The target is a PucR family transcriptional regulator ligand-binding domain-containing protein from Kineococcus.

Target sequence: MVTVADLLAVDGLALRALGGPTGTALRWVATSELDDPTPFLEGGELLLTTGLRVAGATAPGGGDWPGWVAGLARAGVAAVGFGVGLGHREVPAGLVAAGHELGVGVLEVPPPTPFIAISRAVADLLQRGEQAADTAALQTVRELTREAGGAAAAPRVLRRLAAAVGGVAWLL

Starting minibinder sequence: MSKKKTYYVKIQVYDPETGPRNDFIFEASGISDEEELMDRIADKIDEIEEDYGFGENVKVFVAEKDDD

Here is the predicted structure of the unmutated complex.
């Protein structure tokens, strides 16, 4: 079982715990800048966000951090990793306070720490915790196929999507 | 005639080095037809690969926000 505290202990990430529990289990990382990503969350996520919005947009709920965090708590989110330096100079104080009150971890992600480094750290921790037992994991990976010039116009989009999803047609 | 639509998109990416999934959840608005939607998704996948360096194991989930 991997927790927020385990992630905080990883050298080189420079994450700061600002509020909320750190003993909560992490299942995977979800990245979103949506106002309300909760319909798409399954519980146990570390949600990474910068709080950036389309020009003219406000913080989720127009600065209603308690309401925003309450939604995350109901969705079972373990913690929020809030990236500073792009839009917000610091993690909003209301967000930190709400994390304390509602039981959602609140982590500051400093500008030098890319979200991918956090994702990799979580993945490494999960593999150790889940596969300490002998696992020779061979993962079949399809490389993204570069589009060559001269392809027929219409199918090009489908080929890009198929390559990106490992050659599987998607839904809808 | 045709109405522009908004879609919610979740892209699940599995990194071959790390194994566990990463989810990217966003909104694609102002979409006129399926080809435009697929272009938006493909562009986002390219962006994820450029920024994150993940492998190509990707699953895409789409839900229409507006009904007709």
């Amino acid at each position: 079982m991997v927790t927020v505290a385990d992630l905080l202990a990883v050298d080189g990430l420079a994450l700061r715990a600002l509020g909320g529990p750190t003993g909560t289990a992490l299942r995977w990382v979800a990245t979103s800048e949506l106002d309300d990503p909760t319909p798409f969350l399954e519980g146990g996520e570390l949600l990474l966000t910068t709080g950036l919005r389309v020009a003219g947009a406000t913080a989720p709920g127009g600065g209603d951090w308690p309401g925003w965090v309450a939604g995350l708590a109901r969705a079972g989110v373990a913690a929020v990793g809030f990236g500073v330096g792009l839009g917000h100079r610091e993690v909003p104080a209301g967000l930190v306070a709400a994390g304390h009150e509602l039981g959602v971890g609140v982590l500051e992600v400093p500008p030098p720490t890319p979200f991918i480094a956090i994702s990799r750290a979580v993945a490494d921790l999960l593999q150790r915790g889940e596969q300490a037992a002998d696992t020779a994991a061979l993962q079949t990976v399809r490389e993204l196929t570069r589009e060559a010039g001269g392809a027929a116009a219409a199918p090009r989009v489908l080929r890009r999507l198929a390559a990106a999803v490992g050659g599987v047609a998607w839904l809808l | 005639m045709s109405k522009k639509k908004t879609y919610y998109v979740k892209i699940q990416v599995y990194d071959p080095e790390t194994g566990p999934r990463n989810d990217f959840i966003f909104e694609a608005s102002g979409i006129s037809d399926e080809e435009e939607l697929m272009d938006r998704i493909a562009d986002k996948i390219d962006e994820i690969e450029e920024d994150y360096g993940f492998g190509e194991n990707v699953k895409v989930f789409v839900a229409e926000k507006d009904d007709d």

Every structure and binding outcome here is a computed prediction, with no measurement behind it.

## Candidate 1

M38L edits the binder's helix, where Met38 rests against the target's Val157, Leu158 and Leu161. Computed binding hardly moves, so the starting design remains the incumbent. Leucine keeps only the Leu161 contact, suggesting that the other two contribute little.

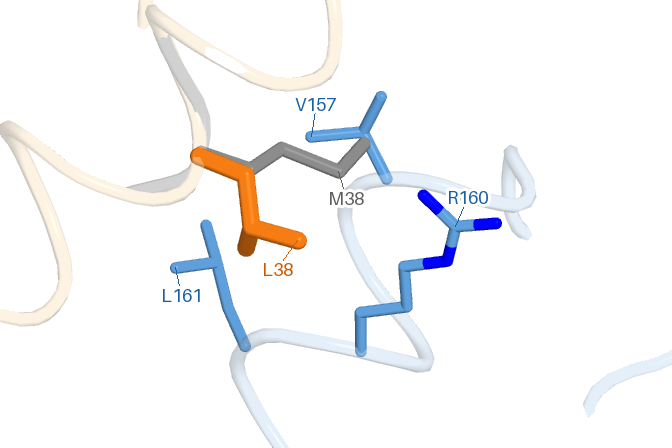
M38L near target Val157, Arg160 and Leu161, with the old side chain gray, the new one orange and target residues blue. These views use one predicted model apiece and draw its polar contacts as dashes; the text counts only contacts that most of the models share.

## Candidate 2

In R21A/D23Q/D43N/F54L, two edits fall on the binder's second strand. Arg21 touches target Trp28 and forms a salt bridge with Glu42, while Asp23 makes backbone hydrogen bonds to target Val29 and Thr31. Binder Asp43 and Phe54 have no lasting contacts.

Predicted affinity is unchanged, and the incumbent stays. Gln23 preserves the backbone bonds and Ala21 adds one. Losing the salt bridge may be offset by removing Asp23's negative charge near Glu42.

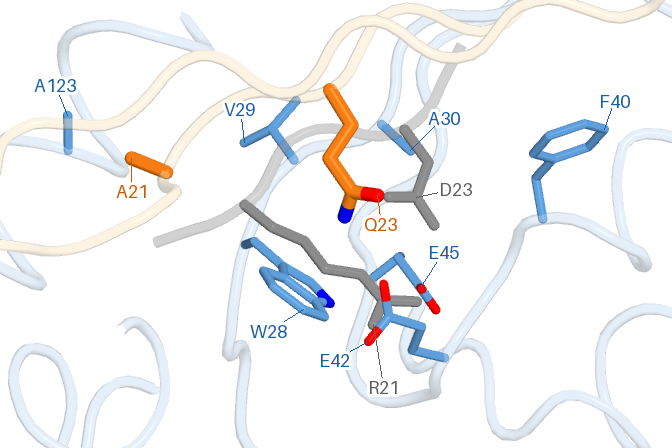
D23Q and R21A with target Trp28, Val29, Ala30 and Glu42.

## Candidate 3

K10R/A42S/E49T/F54E changes one binder residue with steady contacts. Lys10, on the first strand, lies against target Phe40, hydrogen-bonds to its backbone and pairs with Glu42.

The result is a large predicted loss, with no reliable placement of the binder. Arginine keeps the charge, but its broader tip may not fit; the other edits could also disturb the fold.

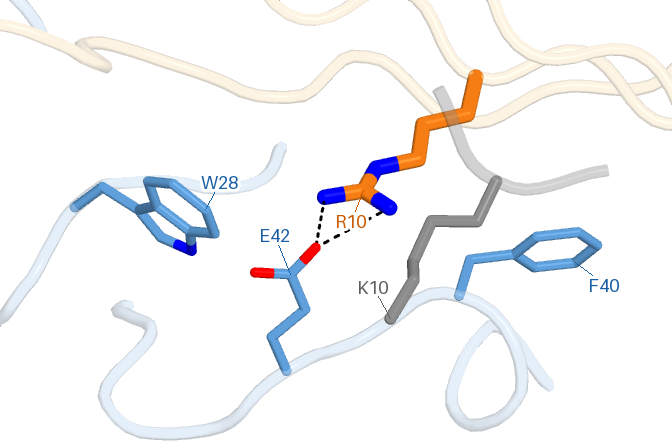
K10R beside target Trp28, Phe40 and Glu42.

## Candidate 4

M38W/A42F/E49W puts three aromatics on the binder's helix, where only Met38 was touching the target. Computed binding holds level, and nothing is kept. Trp38 meets target Val157 and Phe42 reaches Arg160, but extra bulk here apparently buys little.

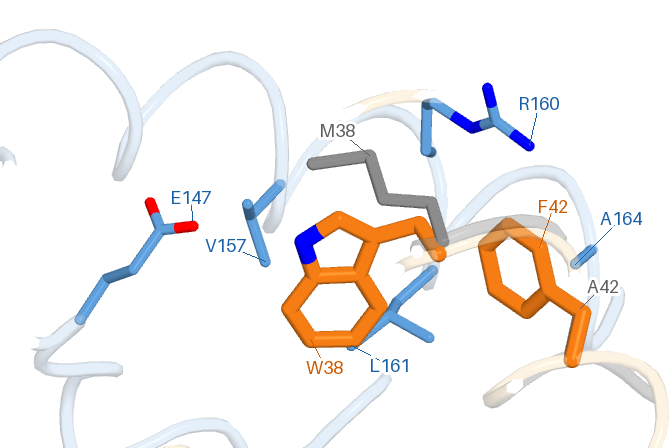
M38W and A42F near target Val157, Arg160 and Leu161.

## Candidate 5

Y8H/I25V/A42V/D46E alters binder Tyr8 and Ile25, which both cover target Leu34 and Phe40, plus two helix residues without steady contacts. The set is expected to reduce affinity, and the modelled complex becomes uncertain. Shrinking both side chains may leave that hydrophobic patch poorly covered.

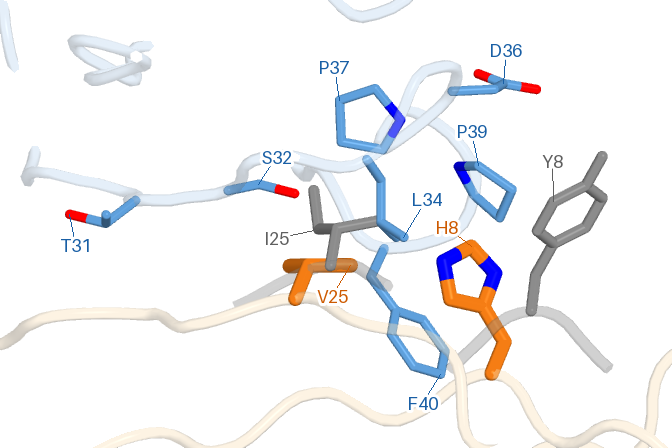
I25V and Y8H around target Leu34, Pro37 and Phe40.

## Candidate 6

N57E changes a third-strand binder residue that grazes target Thr140. No change in affinity is predicted, so the incumbent stands. Glu57 finds no regular partner, and a new hydrogen bond from binder Gln12 to target Glu42 brings no evident benefit.

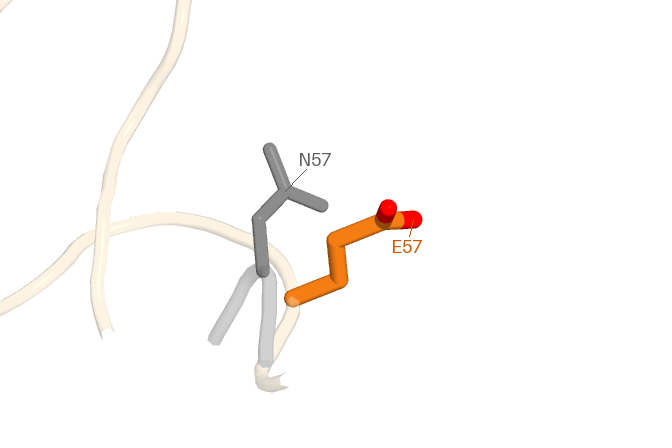
N57E, with no target residue close enough to draw.

## Candidate 7

K10Q/E17W/E35L/N57E removes the charge that binder Lys10 offers target Glu42. Binder Glu17 and Asn57 only brush the target, and Glu35 has no steady partner.

Computed binding drops sharply, leaving no dependable model of the complex. N57E was neutral alone, so suspicion falls on the rest, especially the loss of lysine's salt bridge.

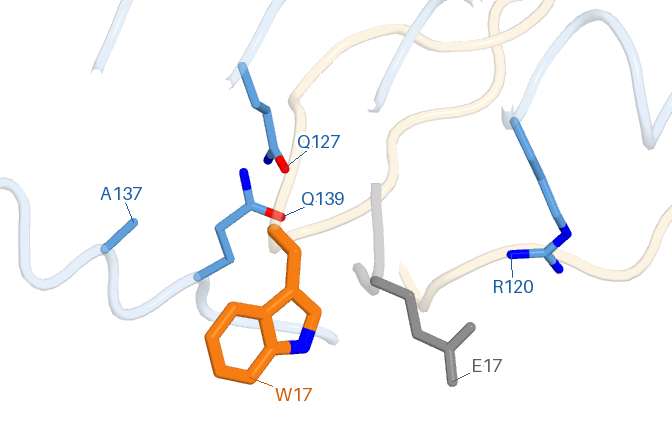
E17W near target Arg120 and Gln127, overlaid on the incumbent's pose.

## Candidate 8

F24H/Y52F/V62A touches three binder sites: Phe24 against target Thr31, Tyr52 against Ile116, and Val62 at the fringe of Trp170 and Leu172. This is a predicted loss, and the binder's position becomes unclear. The contacts do not identify a cause, though trimming Val62 could loosen the binder's own packing.

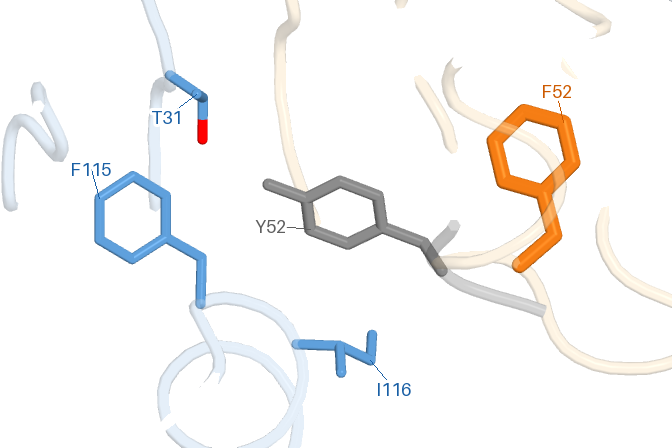
Y52F near target Thr31, Phe115 and Ile116, overlaid on the incumbent's pose.

## Candidate 9

V62M lengthens that same third-strand residue near target Trp170 and Leu172. Predicted affinity stays where it was, as does the incumbent. Methionine merely skims target Leu171 and Leu172, probably too lightly to matter.

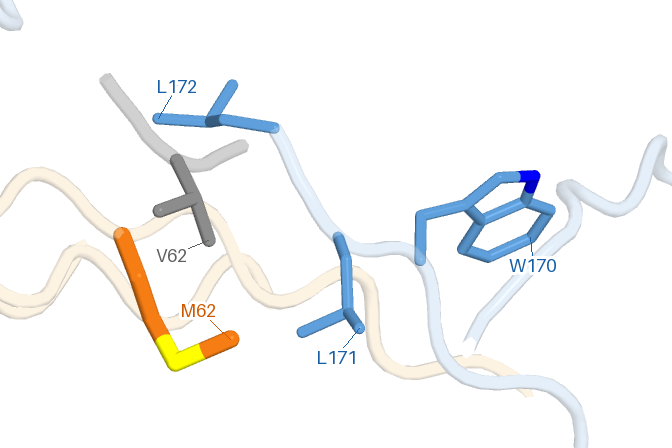
V62M beside target Trp170, Leu171 and Leu172.

## Candidate 10

Y8M/K10M/I41Q/D46Y replaces binder Tyr8 and Lys10, both on target Phe40, along with Ile41, which touches Leu161, and the uninvolved Asp46. Computed binding goes down, and no convincing pose emerges.

Methionine mimics lysine's greasy stem but cannot form its salt bridge. All three Lys10 replacements have now accompanied losses, although none was tested alone.

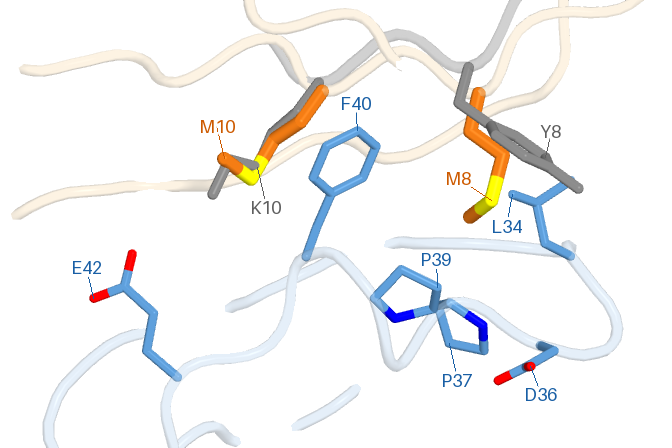
Y8M and K10M near target Leu34, Phe40 and Glu42.

## Candidate 11

I25F edits the binder's second strand. Ile25 touches target Leu34 and Phe40, and its backbone hydrogen-bonds to Thr31 and Ser32. The edit is expected to enhance affinity, and this candidate becomes the incumbent.

Phe25 keeps the Leu34 and Phe40 contacts and also nestles against target Ala30, Ser32, Pro37 and Leu41, with backbone bonds to Thr31 and Glu33. As the binder resettles, its Lys44 forms a salt bridge with Glu33. The ring likely fills a hydrophobic pocket that isoleucine only partly occupied, and here the single edit earns the credit.

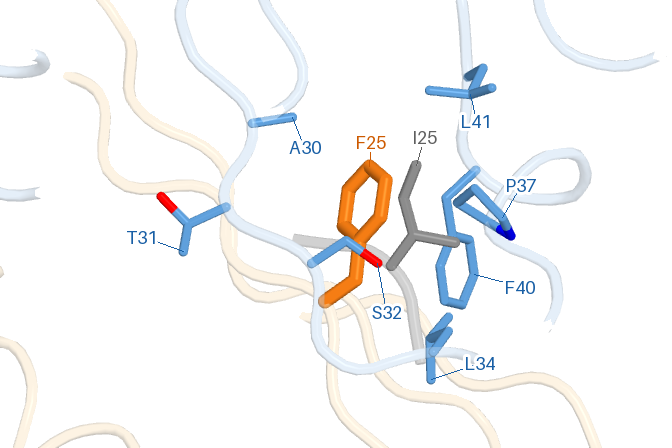
I25F among target Ala30, Leu34, Pro37, Phe40 and Leu41.

## Candidate 12

E17L/R21Q/D23S/A63F revisits binder Arg21, paired with target Glu42, and Asp23, now hydrogen-bonded to Trp28. Binder Ala63 touches target Phe40, and Glu17 grazes Arg142.

A predicted loss follows. Backbone pairing survives, but the salt bridge and Trp28 bond disappear, binder Pro20 leaves target Ala123 and Leu126, and Phe63 gains no new partner. Candidate 2 tolerated similar losses, so the cause is unclear.

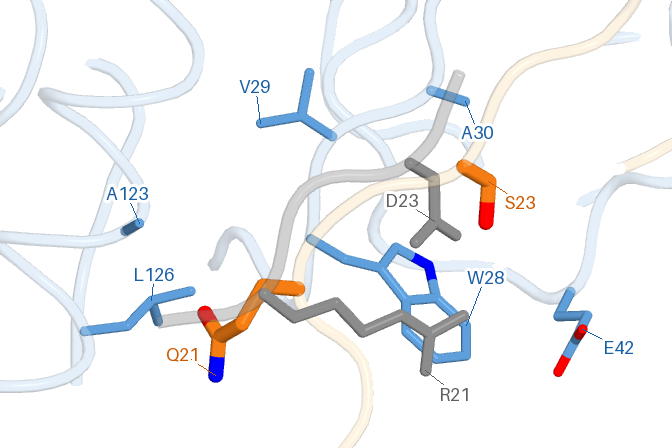
D23S and R21Q with target Trp28, Val29 and Glu42.

## Candidate 13

In Y8D/D51E/Y52W, binder Tyr8 starts out covering target Leu34 and Phe40 and hydrogen-bonding to Asp35. On the helix, Asp51 brushes target Ile116 and Arg120, while Tyr52 meets Ile116 and Ser119.

Computed binding is about the same, and the incumbent holds. Asp8 and Trp52 retain their predecessors' packing partners. Glu51 gains a backbone hydrogen bond with Arg120, perhaps balancing the lost bond to Asp35.

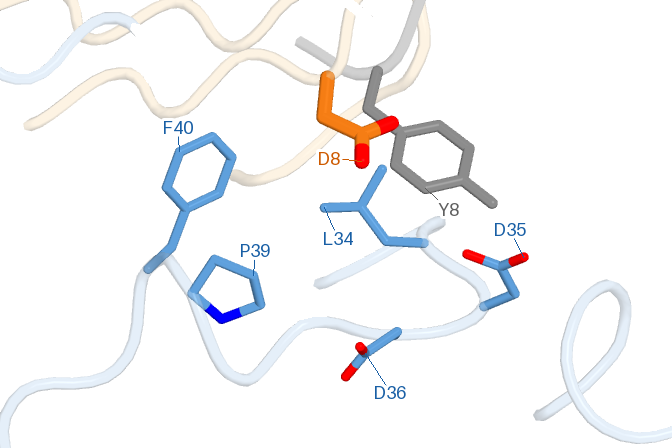
Y8D near target Leu34, Asp35 and Phe40.

## Candidate 14

P20L/E47S/Y52W/A63L spans the binder's strands and helix. Pro20 lies against target Ala123, Leu126 and Gln127, Tyr52 against Ile116 and Ser119, and Ala63 against Phe40; Glu47 has no steady contact. Computed binding goes up, and all four edits enter the incumbent.

Leu20 keeps proline's partners, Trp52 adds target Phe115, and Leu63 extends to Pro39 and Leu172. Broader hydrophobic coverage is a plausible reason, but no edit is isolated, and Y52W already appeared in a neutral set.

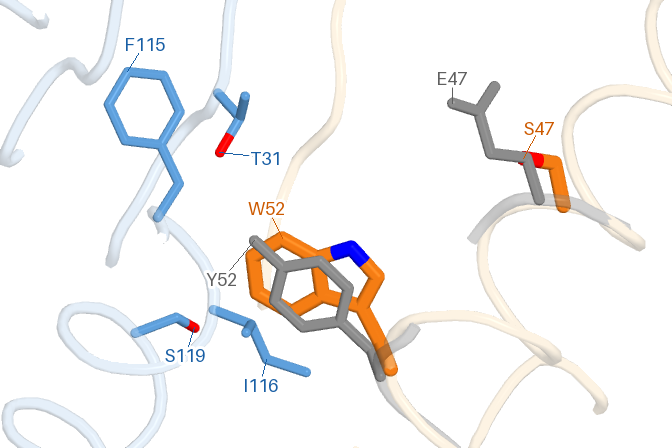
Y52W and E47S near target Phe115, Ile116 and Ser119.

## Candidate 15

Y8D/F24H/S32A again replaces binder Tyr8, at target Leu34, Asp35 and Phe40. It also changes binder Phe24, against target Thr31, and loop residue Ser32, which has no regular partner. The trio gives a predicted gain and is carried forward.

The local contacts do not explain it: Asp8 keeps Leu34 and Phe40 but sits near the like-charged Asp35, and His24 only grazes Thr31. A shift in pose may help, as binder Asp51 and Trp52 now engage target Arg120, though Trp52 leaves Phe115.

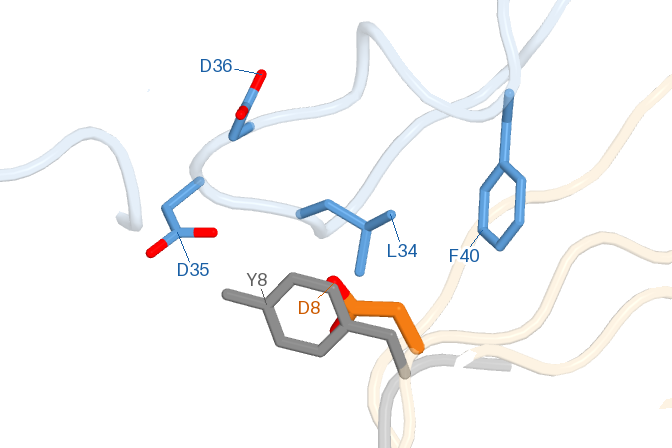
Y8D beside target Leu34, Asp35, Asp36 and Phe40.

## Candidate 16

F25V/V58Y/K59E shrinks binder Phe25, in the pocket around target Leu34 and Phe40, and changes two third-strand residues without lasting contacts. Predicted affinity falls steeply, so the incumbent stays.

Val25 loses target Ala30, Pro37 and Leu41 and the backbone bond to Glu33, whose salt bridge with binder Lys44 also goes. A new bridge from binder Glu59 to target Arg160 does not compensate. Given the gain from I25F, the underfilled pocket is the likeliest cause.

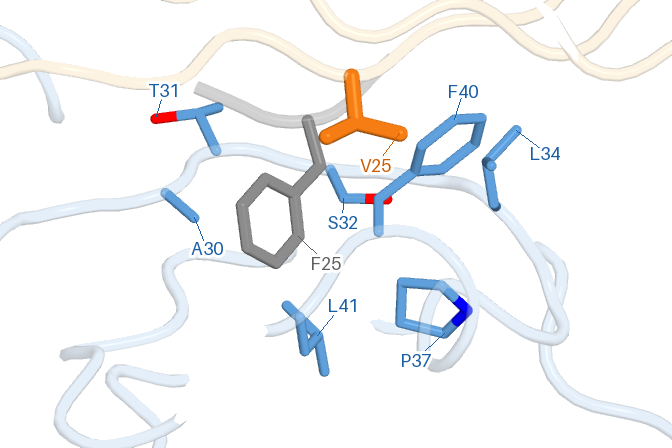
F25V among target Ala30, Leu34, Pro37, Phe40 and Leu41.

## Candidate 17

N22L/D39V/A42W/W52V replaces binder Trp52, which spans target Ile116, Ser119 and Arg120. Binder Asn22 lightly meets Val29 and Ser119, while Asp39 and Ala42 have no steady partners. These edits are expected to reduce affinity and are dropped.

Val52 rests only on Ile116, with a backbone bond to Arg120. Leu22 gains target Ser119 and Trp42 reaches Ala164 and Val165, but these may not make up for the smaller, branched residue at 52.

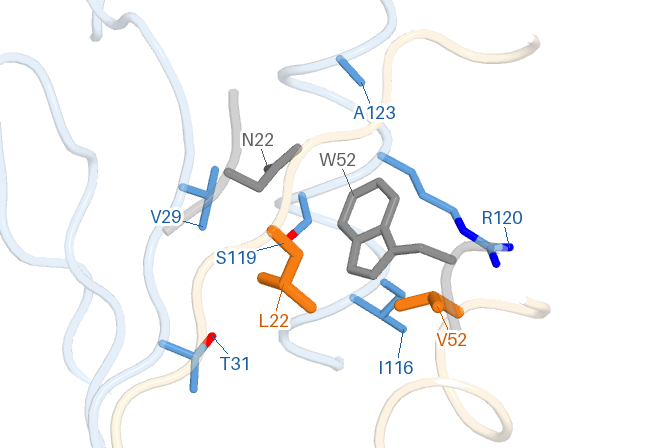
W52V and N22L near target Ile116, Ser119 and Arg120.

## Candidate 18

L20Q/D23E/W52M changes three binder contacts: Leu20 on target Ala123, Leu126 and Gln127, Asp23 along Trp28 to Thr31, and Trp52 on Ile116, Ser119 and Arg120. Computed binding shows no real change, and the incumbent remains.

Gln20 keeps Ala123 and Leu126, and Glu23 preserves the backbone pairing despite nearby target Glu42 and Glu45. Met52 touches only Ile116, suggesting that tryptophan's wider reach is not essential.

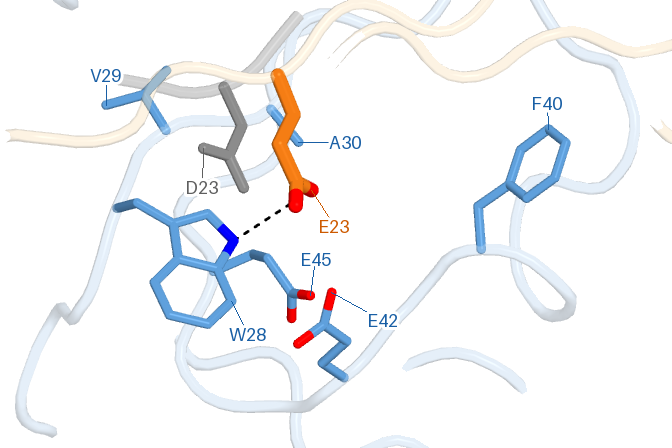
D23E with target Trp28, Ala30, Glu42 and Glu45.

## What this target wants

The best design is candidate 15, combining I25F, P20L/E47S/Y52W/A63L and Y8D/F24H/S32A. Its interface is modelled with confidence, and its predicted binding is far better than the start's.

Final sequence: MSKKKTYDVKIQVYDPETGLRNDHFFEASGIADEEELMDRIADKIDSIEEDWGFGENVKVFVLEKDDD

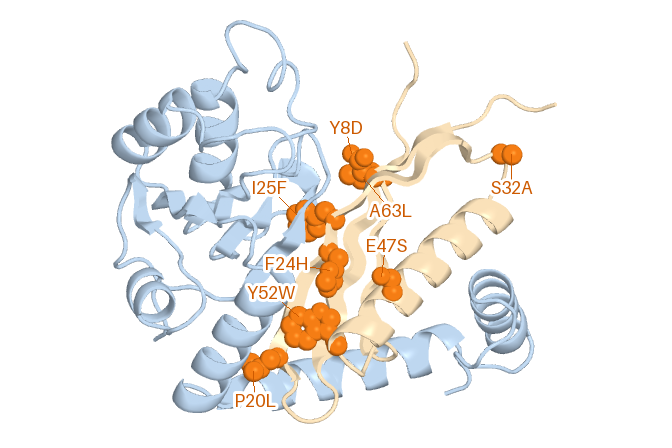
The final complex, with the target pale blue, the binder pale orange and side chains that differ from the start as orange spheres.

The predictions favor a binder strand that pairs, through the backbone of positions 23 and 25, with target Val29, Thr31 and Glu33. The clearest preference is for phenylalanine at binder position 25, filling the pocket lined by target Ala30, Leu34, Pro37, Phe40 and Leu41. Beside it, the predictions favor keeping binder Lys10 against target Phe40 and Glu42, although that evidence comes from combined edits.

Binder Leu63 on target Pro39 and Phe40, Leu20 on Ala123 and Leu126, and Trp52 on Ile116 extend the hydrophobic coverage, though Gln20 and Met52 are tolerated together. Binder position 8 accepts tyrosine or aspartate. Salt bridges from binder Arg21, Glu27, Lys44 and Lys65 to target Glu42, Arg53, Glu33 and Asp35, respectively, complete the interface, but none is shown to be essential.

The edits to avoid are those that shrink position 25 and, less certainly, those that replace Lys10 or put valine at 52. Adding bulk toward target Val157 to Val165 brings no predicted gain.